A histidine on a helix near the start of the chain is the landmark of this binding site, a polar ring beside a stretch rich in leucines. It belongs to an excisionase family DNA binding protein from Kineococcus xinjiangensis, and the binder is a nanobody. Nothing here was measured: all structures and effects on binding come from computer prediction.

The target: MVGMTRHLDALFDCYGPHLTINDLMAILGVSRATAYKLVQHGEVPAYRVGSSWLILRDEVREHLAAGSNQTGGQPALGEGDSDPA

The starting nanobody: QVQLQESGGGLVQAGGSLRLSCAASGTLFIVQLEGWYRQAPGKEREFVAAIPNDGKTNYADSVKGRFTISRDNAKNTVYLQMNSLKPEDTAVYYCAVLEIPGGTLTYSDYWGQGTQVTVSS

Predicted complex (target, then binder):
């Protein structure tokens, strides 16, 4: 709720709490085939329910956040925001 | 390397309007989201508005109906039209871009330097 400080949060808040494969395609910028592969191979968190996939928005968001940790030099809020070099 | 340049900030009276612009240049590959944030003195940076690649815009509750985000892809520029401004809208406004390179599970944020908006009563 109070965690709207990351730009990543704003992307996922544009979507409902359950993502379709089409939503995943748009979020990750990938083809339908690639989206299914990511889900089937467990590279994106999802749950098999019958013949479909249940994809939880918040779990995908945190998966990306964890995989995209930027090391060293992460700037403090409001002061010394990083300048891309 | 992405560079973001914000403009359009300034001093305005309550009830007035401003239009912020954010021009993006450099090596933008696949932009998934462009957005605006703001930070008032002594407060945490808060979300204002976002426009993802598929156009499903989103707004903070405090600005819905007053602010409009839009994108001009030909000029590679994102706008924030701010109407009916209130003193509580006073903040530094930041433009941000989120990029997820295709086929990866990584993302990068790029942030502008900020533009001051001051709304006097």
């Amino acid at each position: 709720m109070v965690g709207m400080t990351r730009h990543l949060d704003a992307l996922f808040d544009c979507y409902g709490p359950h993502l379709t494969i089409n939503d995943l395609m748009a979020i990750l910028g990938v083809s339908r085939a690639t989206a299914y592969k990511l889900v089937q191979h467990g590279e994106v968190p999802a749950y098999r329910v019958g013949s479909s996939w249940l994809i939880l928005r918040d779990e995908v968001r945190e998966h990306l956040a964890a995989g995209s940790n930027q090391t060293g030099g992460q700037p403090a809020l409001g002061e010394g925001d990083s300048d891309p070099a | 390397q992405v560079q973001l340049q914000e403009s359009g900030g300034g001093l305005v009276q309550a009830g007035g309007s401003l239009r912020l612009s954010c021009a993006a240049s450099g090596t933008l590959f696949i932009v998934q989201l462009e957005g605006w944030y703001r930070q008032a003195p002594g407060k945490e940076r808060e979300f204002v508005a976002a426009i993802p690649n598929d156009g499903k815009t989103n707004y903070a509750d405090s600005v819905k109906g007053r602010f409009t985000i839009s994108r001009d892809n030909a000029k590679n520029t994102v706008y924030l039209q701010m109407n009916s401004l209130k003193p509580e809208d006073t903040a530094v406004y930041y433009c941000a871009v989120l990029e997820i390179p295709g086929g990866t599970l990584t993302y990068s944020d790029y942030w502008g330097q900020g533009t001051q908006v001051t709304v006097s009563s």

Numbering runs sequentially along each chain, without an antibody scheme. The histidine is the target's His7, initially hydrogen-bonded to the nanobody's framework Tyr37. Mutations are always in the nanobody, and each variant is compared with the template, the best design so far.

Q: What do Gln32Phe and Leu33Asn do in CDR1?

A: Gln32 rests on the target's Ile27, and Leu33 on its His7, Ala10 and Leu11. The pair is predicted to impair binding, and no reliable pose emerges. A polar asparagine may suit that greasy patch poorly, though the phenylalanine could also be responsible.

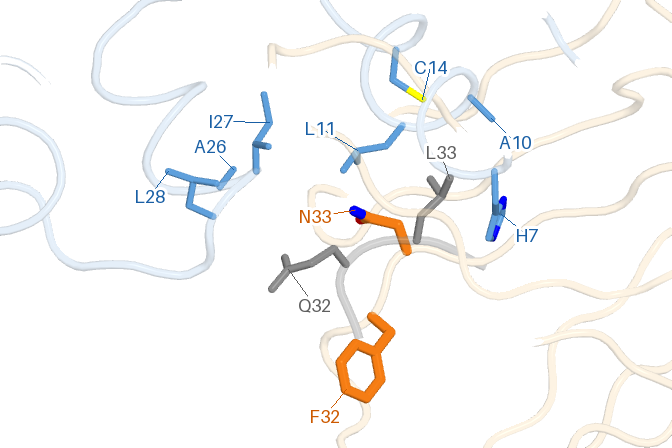
Gln32Phe and Leu33Asn on the template's pose near target His7, Leu11 and Ile27, with old side chains gray, new ones orange and the target blue. Throughout, dashed lines are the polar contacts of just the one model drawn; only those that persist from model to model count as bonds in the text.

Q: How does Pro101Asp fare in CDR3?

A: Pro101 has no steady contact with the target. The variant is far superior by the score and becomes the template. Asp101 makes no lasting contact either, but nearby Leu98 gains the target's Leu11, and Ile100 its Leu64. Removing the rigid proline may let the loop settle against these leucines.

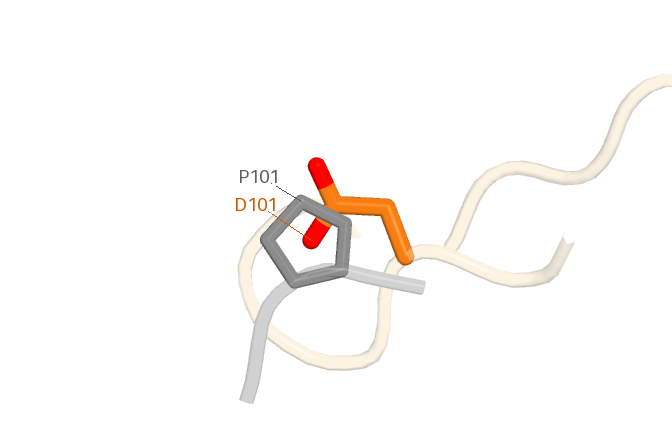
Pro101Asp, with no target residue close enough to draw.

Q: What about Leu33Val?

A: Leu33 lies against the target's His7, Ala10 and Leu11. This single mutation is predicted to impair binding severely, leaving no trustworthy pose. Valine is hydrophobic too, but shorter and branched nearer the backbone, so shape probably matters here.

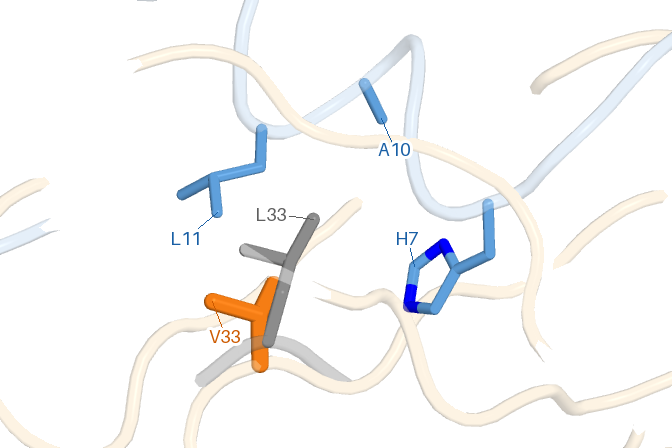
Leu33Val on the template's pose, beside target His7, Ala10 and Leu11.

Q: What happens with Pro52Ala in CDR2?

A: Pro52 began against the target's Cys14 but has no steady partner in this template. Predicted binding is about unchanged, so the template stays. Ala52 grazes the target's Leu11, Cys14 and Tyr15, and the nanobody's Lys56 gains Cys14, apparently too little to matter.

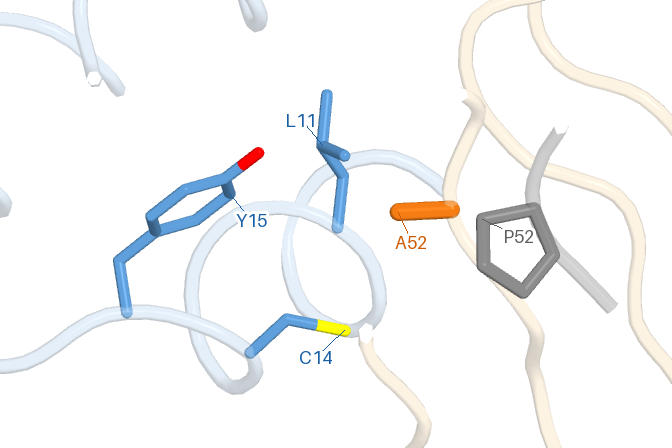
Pro52Ala near target Leu11, Cys14 and Tyr15.

Q: How do Leu105Thr, Thr106His and Tyr107Glu change CDR3?

A: Leu105 nestles among the target's Leu28, Leu38, Glu43 and Val44, while Thr106 brushes its Leu64, Gly67 and Ser68. Tyr107 covers target Leu8, Leu64 and Ser68, with a backbone hydrogen bond to the serine. The variant is far inferior by the score and cannot be placed with confidence. Polar replacements probably serve this largely hydrophobic surface badly.

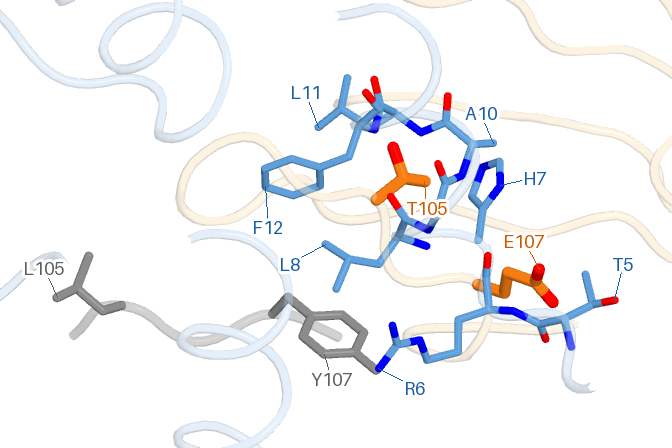
Leu105Thr and Tyr107Glu on the template's pose, with target residues Thr5 through Phe12.

Q: And Ala96Leu with Tyr107Leu?

A: Ala96 sits against the target's His7, and Tyr107 against its Leu8, Leu64 and Ser68. Together the mutations are predicted to impair binding greatly, and the pose is uncertain. One leucine may crowd the histidine, or the other may cover less than the ring did.

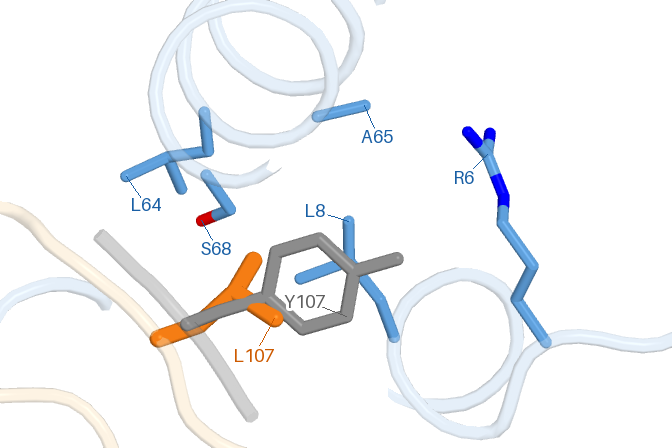
Tyr107Leu on the template's pose, near target Leu8, Leu64 and Ser68.

Q: What comes of Gln32Asn, Leu33Ser and Asn53Gly?

A: Gln32 touches the target's Ile27 and Leu33 its His7, Ala10 and Leu11, while Asn53 in CDR2 has no regular partner. By the score, this variant is much inferior, with no dependable pose. Losing Leu33 is a plausible cause, given the valine result, but is not isolated here.

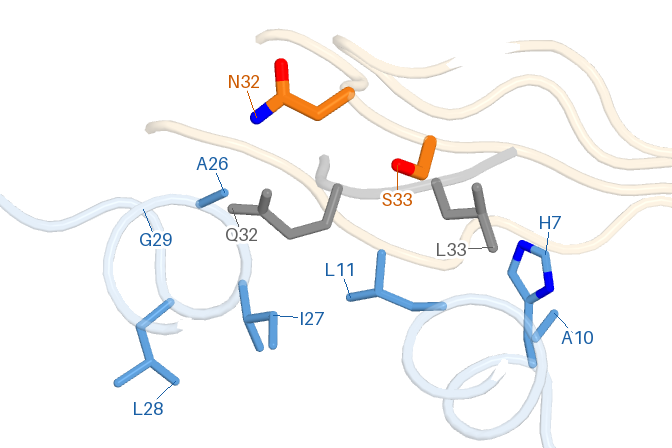
Leu33Ser and Gln32Asn on the template's pose, near target His7, Leu11 and Ile27.

Q: What is the effect of Gln32Leu, Leu33Lys and Tyr107Phe?

A: The CDR1 pair contacts the target's Ile27, His7, Ala10 and Leu11, and Tyr107 its Leu8, Leu64 and Ser68. The combination is predicted to impair binding heavily and yields no convincing pose. Phenylalanine keeps the ring, so a charged lysine facing target Leu11 seems the likelier difficulty.

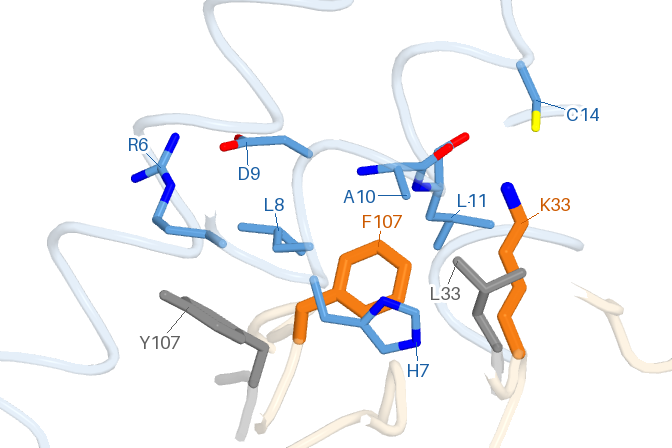
Tyr107Phe and Leu33Lys on the template's pose, near target His7, Leu8 and Leu11.

Q: Where does Thr106Gly lead?

A: Thr106 only skims the target's Leu64, Gly67 and Ser68. The variant is far inferior by the score, and its placement is unreliable. Such light contacts do not explain this. Glycine may loosen the backbone that positions the nanobody's Leu105 and Tyr107.

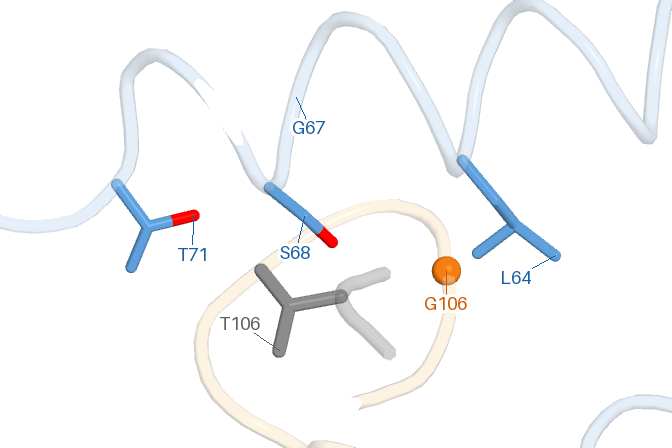
Thr106Gly on the template's pose, near target Leu64, Gly67 and Ser68.

Q: How about Leu33Thr with Asn58Ser?

A: Leu33 meets the target's His7, Ala10 and Leu11, and Asn58 in CDR2 just reaches its Cys14. These mutations are predicted to impair binding sharply, with no settled pose. Threonine is shaped like valine and may share its problem, although the serine could contribute.

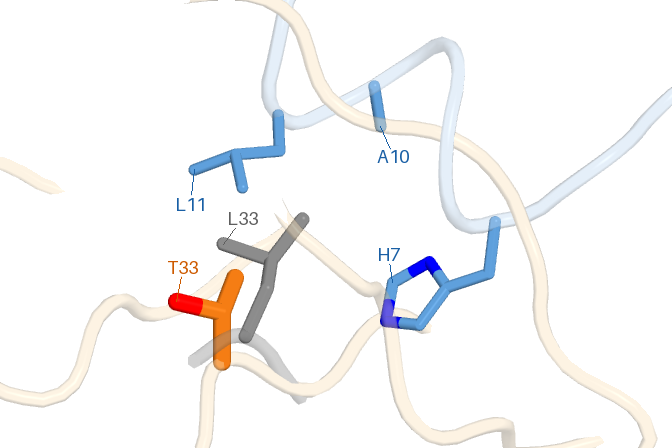
Leu33Thr on the template's pose, beside target His7, Ala10 and Leu11.

Q: What do Leu98Ile, Ile100Trp and Tyr107Gln do?

A: Leu98 lies on the target's His7, Leu8 and Leu11, Ile100 on its Ile27, Leu28 and Leu64, and Tyr107 on its Leu8, Leu64 and Ser68. The result is greatly inferior by the score, without a credible pose. Altered branching, added bulk or the lost ring could each upset CDR3's hydrophobic fit.

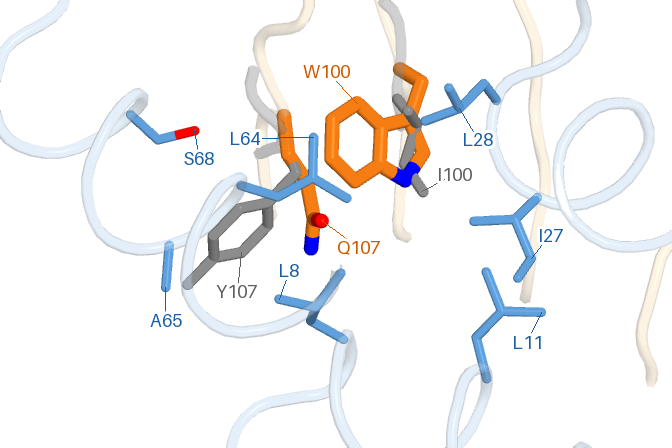
Tyr107Gln and Ile100Trp on the template's pose, near target Leu8, Ile27, Leu28 and Leu64.

Q: What follows from Leu33Met, Gly35Leu and Leu105Phe?

A: Leu33 contacts the target's His7, Ala10 and Leu11, Gly35 grazes its His7, and Leu105 sits among its Leu28, Leu38, Glu43 and Val44. The trio is predicted to impair binding badly, and no pose is dependable. All the replacements are hydrophobic, which suggests trouble with size or shape.

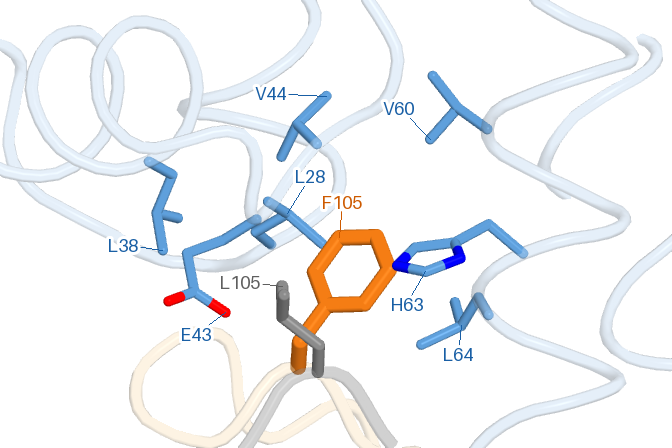
Leu105Phe among target Leu28, Leu38, Glu43, Val44 and Leu64.

Q: How do Gln32Asn, Leu33Ala and Asp109Glu compare?

A: Gln32 leans on the target's Ile27 and Leu33 on its His7, Ala10 and Leu11, while Asp109 in CDR3 brushes its His7 and Leu8. This variant is far inferior by the score, and its pose is doubtful. Alanine may leave a gap where leucine was, though the other mutations cannot be excluded.

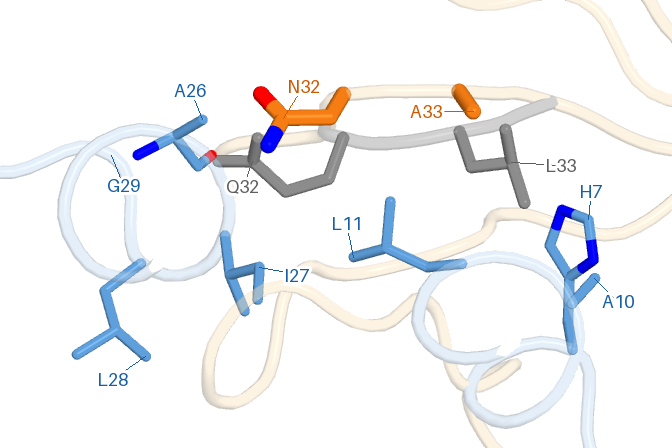
Leu33Ala and Gln32Asn on the template's pose, near target Ala10, Leu11 and Ile27.

Q: What happens when Gln32Ala accompanies Pro52Ala?

A: Gln32 rests on the target's Ile27, and Pro52 lacks a steady contact. The pair is predicted to improve binding and is carried forward. Ala32 meets target Leu11, and Ala52 lightly touches Leu11, Cys14 and Tyr15. The nanobody's Glu44 gains target Met4 and its Lys56 gains Cys14, while its Leu33 leaves His7.

Since Pro52Ala alone was neutral, Gln32Ala probably matters, by itself or through the pairing. A small nonpolar side chain may let CDR1 sit more comfortably.

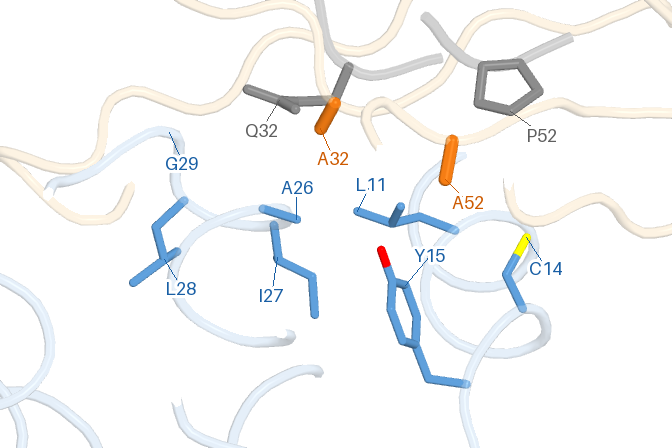
Gln32Ala and Pro52Ala near target Leu11, Cys14, Tyr15 and Ile27.

Q: What about Glu99Arg, Thr104Arg and Ser108Ala in CDR3?

A: None of the old residues holds a steady contact with the target. The variant is superior by the score and becomes the template. The replacements make no stable contacts either, but the pose shifts. Leu33 trades target Ala10 for Phe12, and Tyr37 gains target Leu8 and a hydrogen bond to the backbone of His7. Ala32 loses target Leu11, and Glu44 loses target Met4. The effect looks indirect, perhaps through loop shape or charge, and cannot be assigned to one mutation.

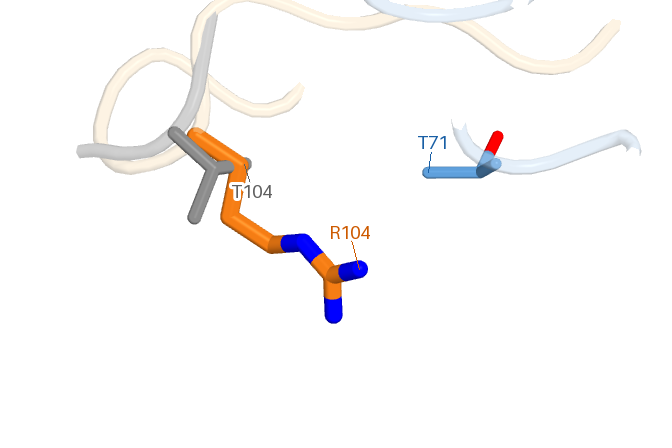
Thr104Arg with target Thr71.

Q: What do Glu34Pro and Leu98Met bring?

A: Glu34 in CDR1 grazes the target's Leu11, and Leu98 lies on its Leu8, Leu11 and Phe12. The pair is predicted to impair binding strongly. In a shifted pose, Pro34 skims target His7 and Met98 keeps only Leu8 and Leu11. The nanobody's Leu33, Tyr37 and Ala96 make new contacts with His7, but Leu33 loses Phe12, and Tyr37 loses Leu8 and its bond to the histidine's backbone. Weaker hydrophobic packing may outweigh the gains.

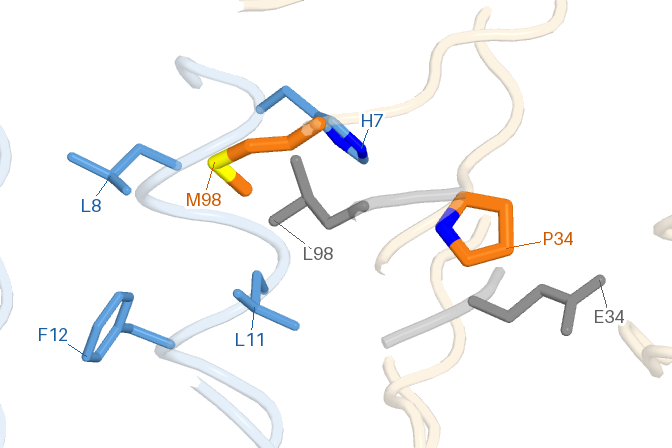
Leu98Met and Glu34Pro near target His7, Leu8, Leu11 and Phe12.

Q: How does Gly35Asp with Ile100Leu fare?

A: Gly35 brushes the target's Leu11, and Ile100 spans its Ile27, Leu28 and Leu64. The variant is inferior by the score. Asp35 hydrogen-bonds to target His7, while Leu100 keeps Ile27 and exchanges Leu28 and Leu64 for Leu11. As the pose moves, Ala32, Leu33 and Leu98 gain target Leu11, Ala10 and His7, respectively. However, Leu33 again loses Phe12, and Tyr37 loses Leu8 and the bond to His7's backbone. The new hydrogen bond apparently does not compensate.

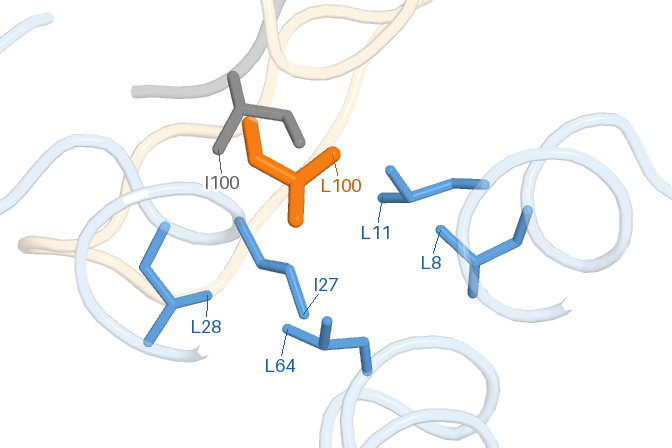
Ile100Leu near target Leu11, Ile27, Leu28 and Leu64, with the previous binder laid onto the new pose.

The best design overall carries Gln32Ala, Pro52Ala, Glu99Arg, Pro101Asp, Thr104Arg and Ser108Ala. It is far superior to the start by the score, and its interface is predicted with confidence.

Its sequence: QVQLQESGGGLVQAGGSLRLSCAASGTLFIVALEGWYRQAPGKEREFVAAIANDGKTNYADSVKGRFTISRDNAKNTVYLQMNSLKPEDTAVYYCAVLRIDGGRLTYADYWGQGTQVTVSS

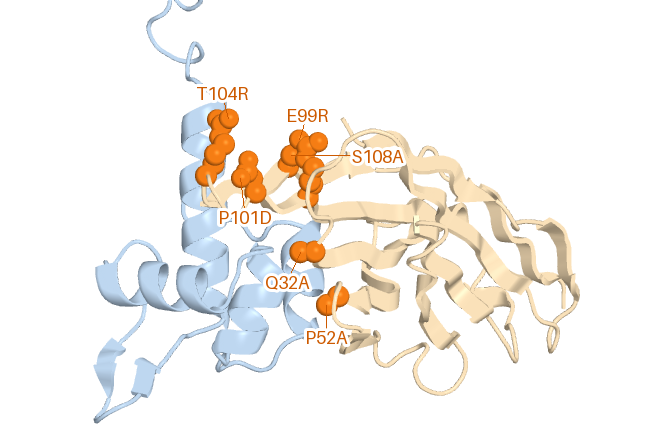
The final complex, with the target pale blue, the binder pale orange and side chains that differ from the start as orange spheres.

For this target, the predictions favor closely fitted hydrophobic side chains. The nanobody's Leu33 and Leu98 cover target Leu11 and Phe12, Ile100 covers Ile27, Leu28 and Leu64, and Leu105 sits by Leu28, Val44 and Leu64. Tyr107 lies on target Leu64 and Ala65 and bonds through its backbone to Ser68. Of these, only Leu33 was replaced alone, so its case is the firmest.

Polar contacts frame this core in the model: the nanobody's Tyr37 bonds to the backbone of target His7, Asp54 bonds to Tyr15, and Lys56 forms a salt bridge with Asp23. None of those nanobody residues was varied. The predictions also favor a small alanine at binder position 32, tested alongside Ala52, and aspartate over proline at 101, showing that residues without contacts deserve attention. They argue against glycine at 106, against polar or bulkier replacements in the core, and against gaining contacts with target His7 at the expense of packing on Leu8 and Phe12.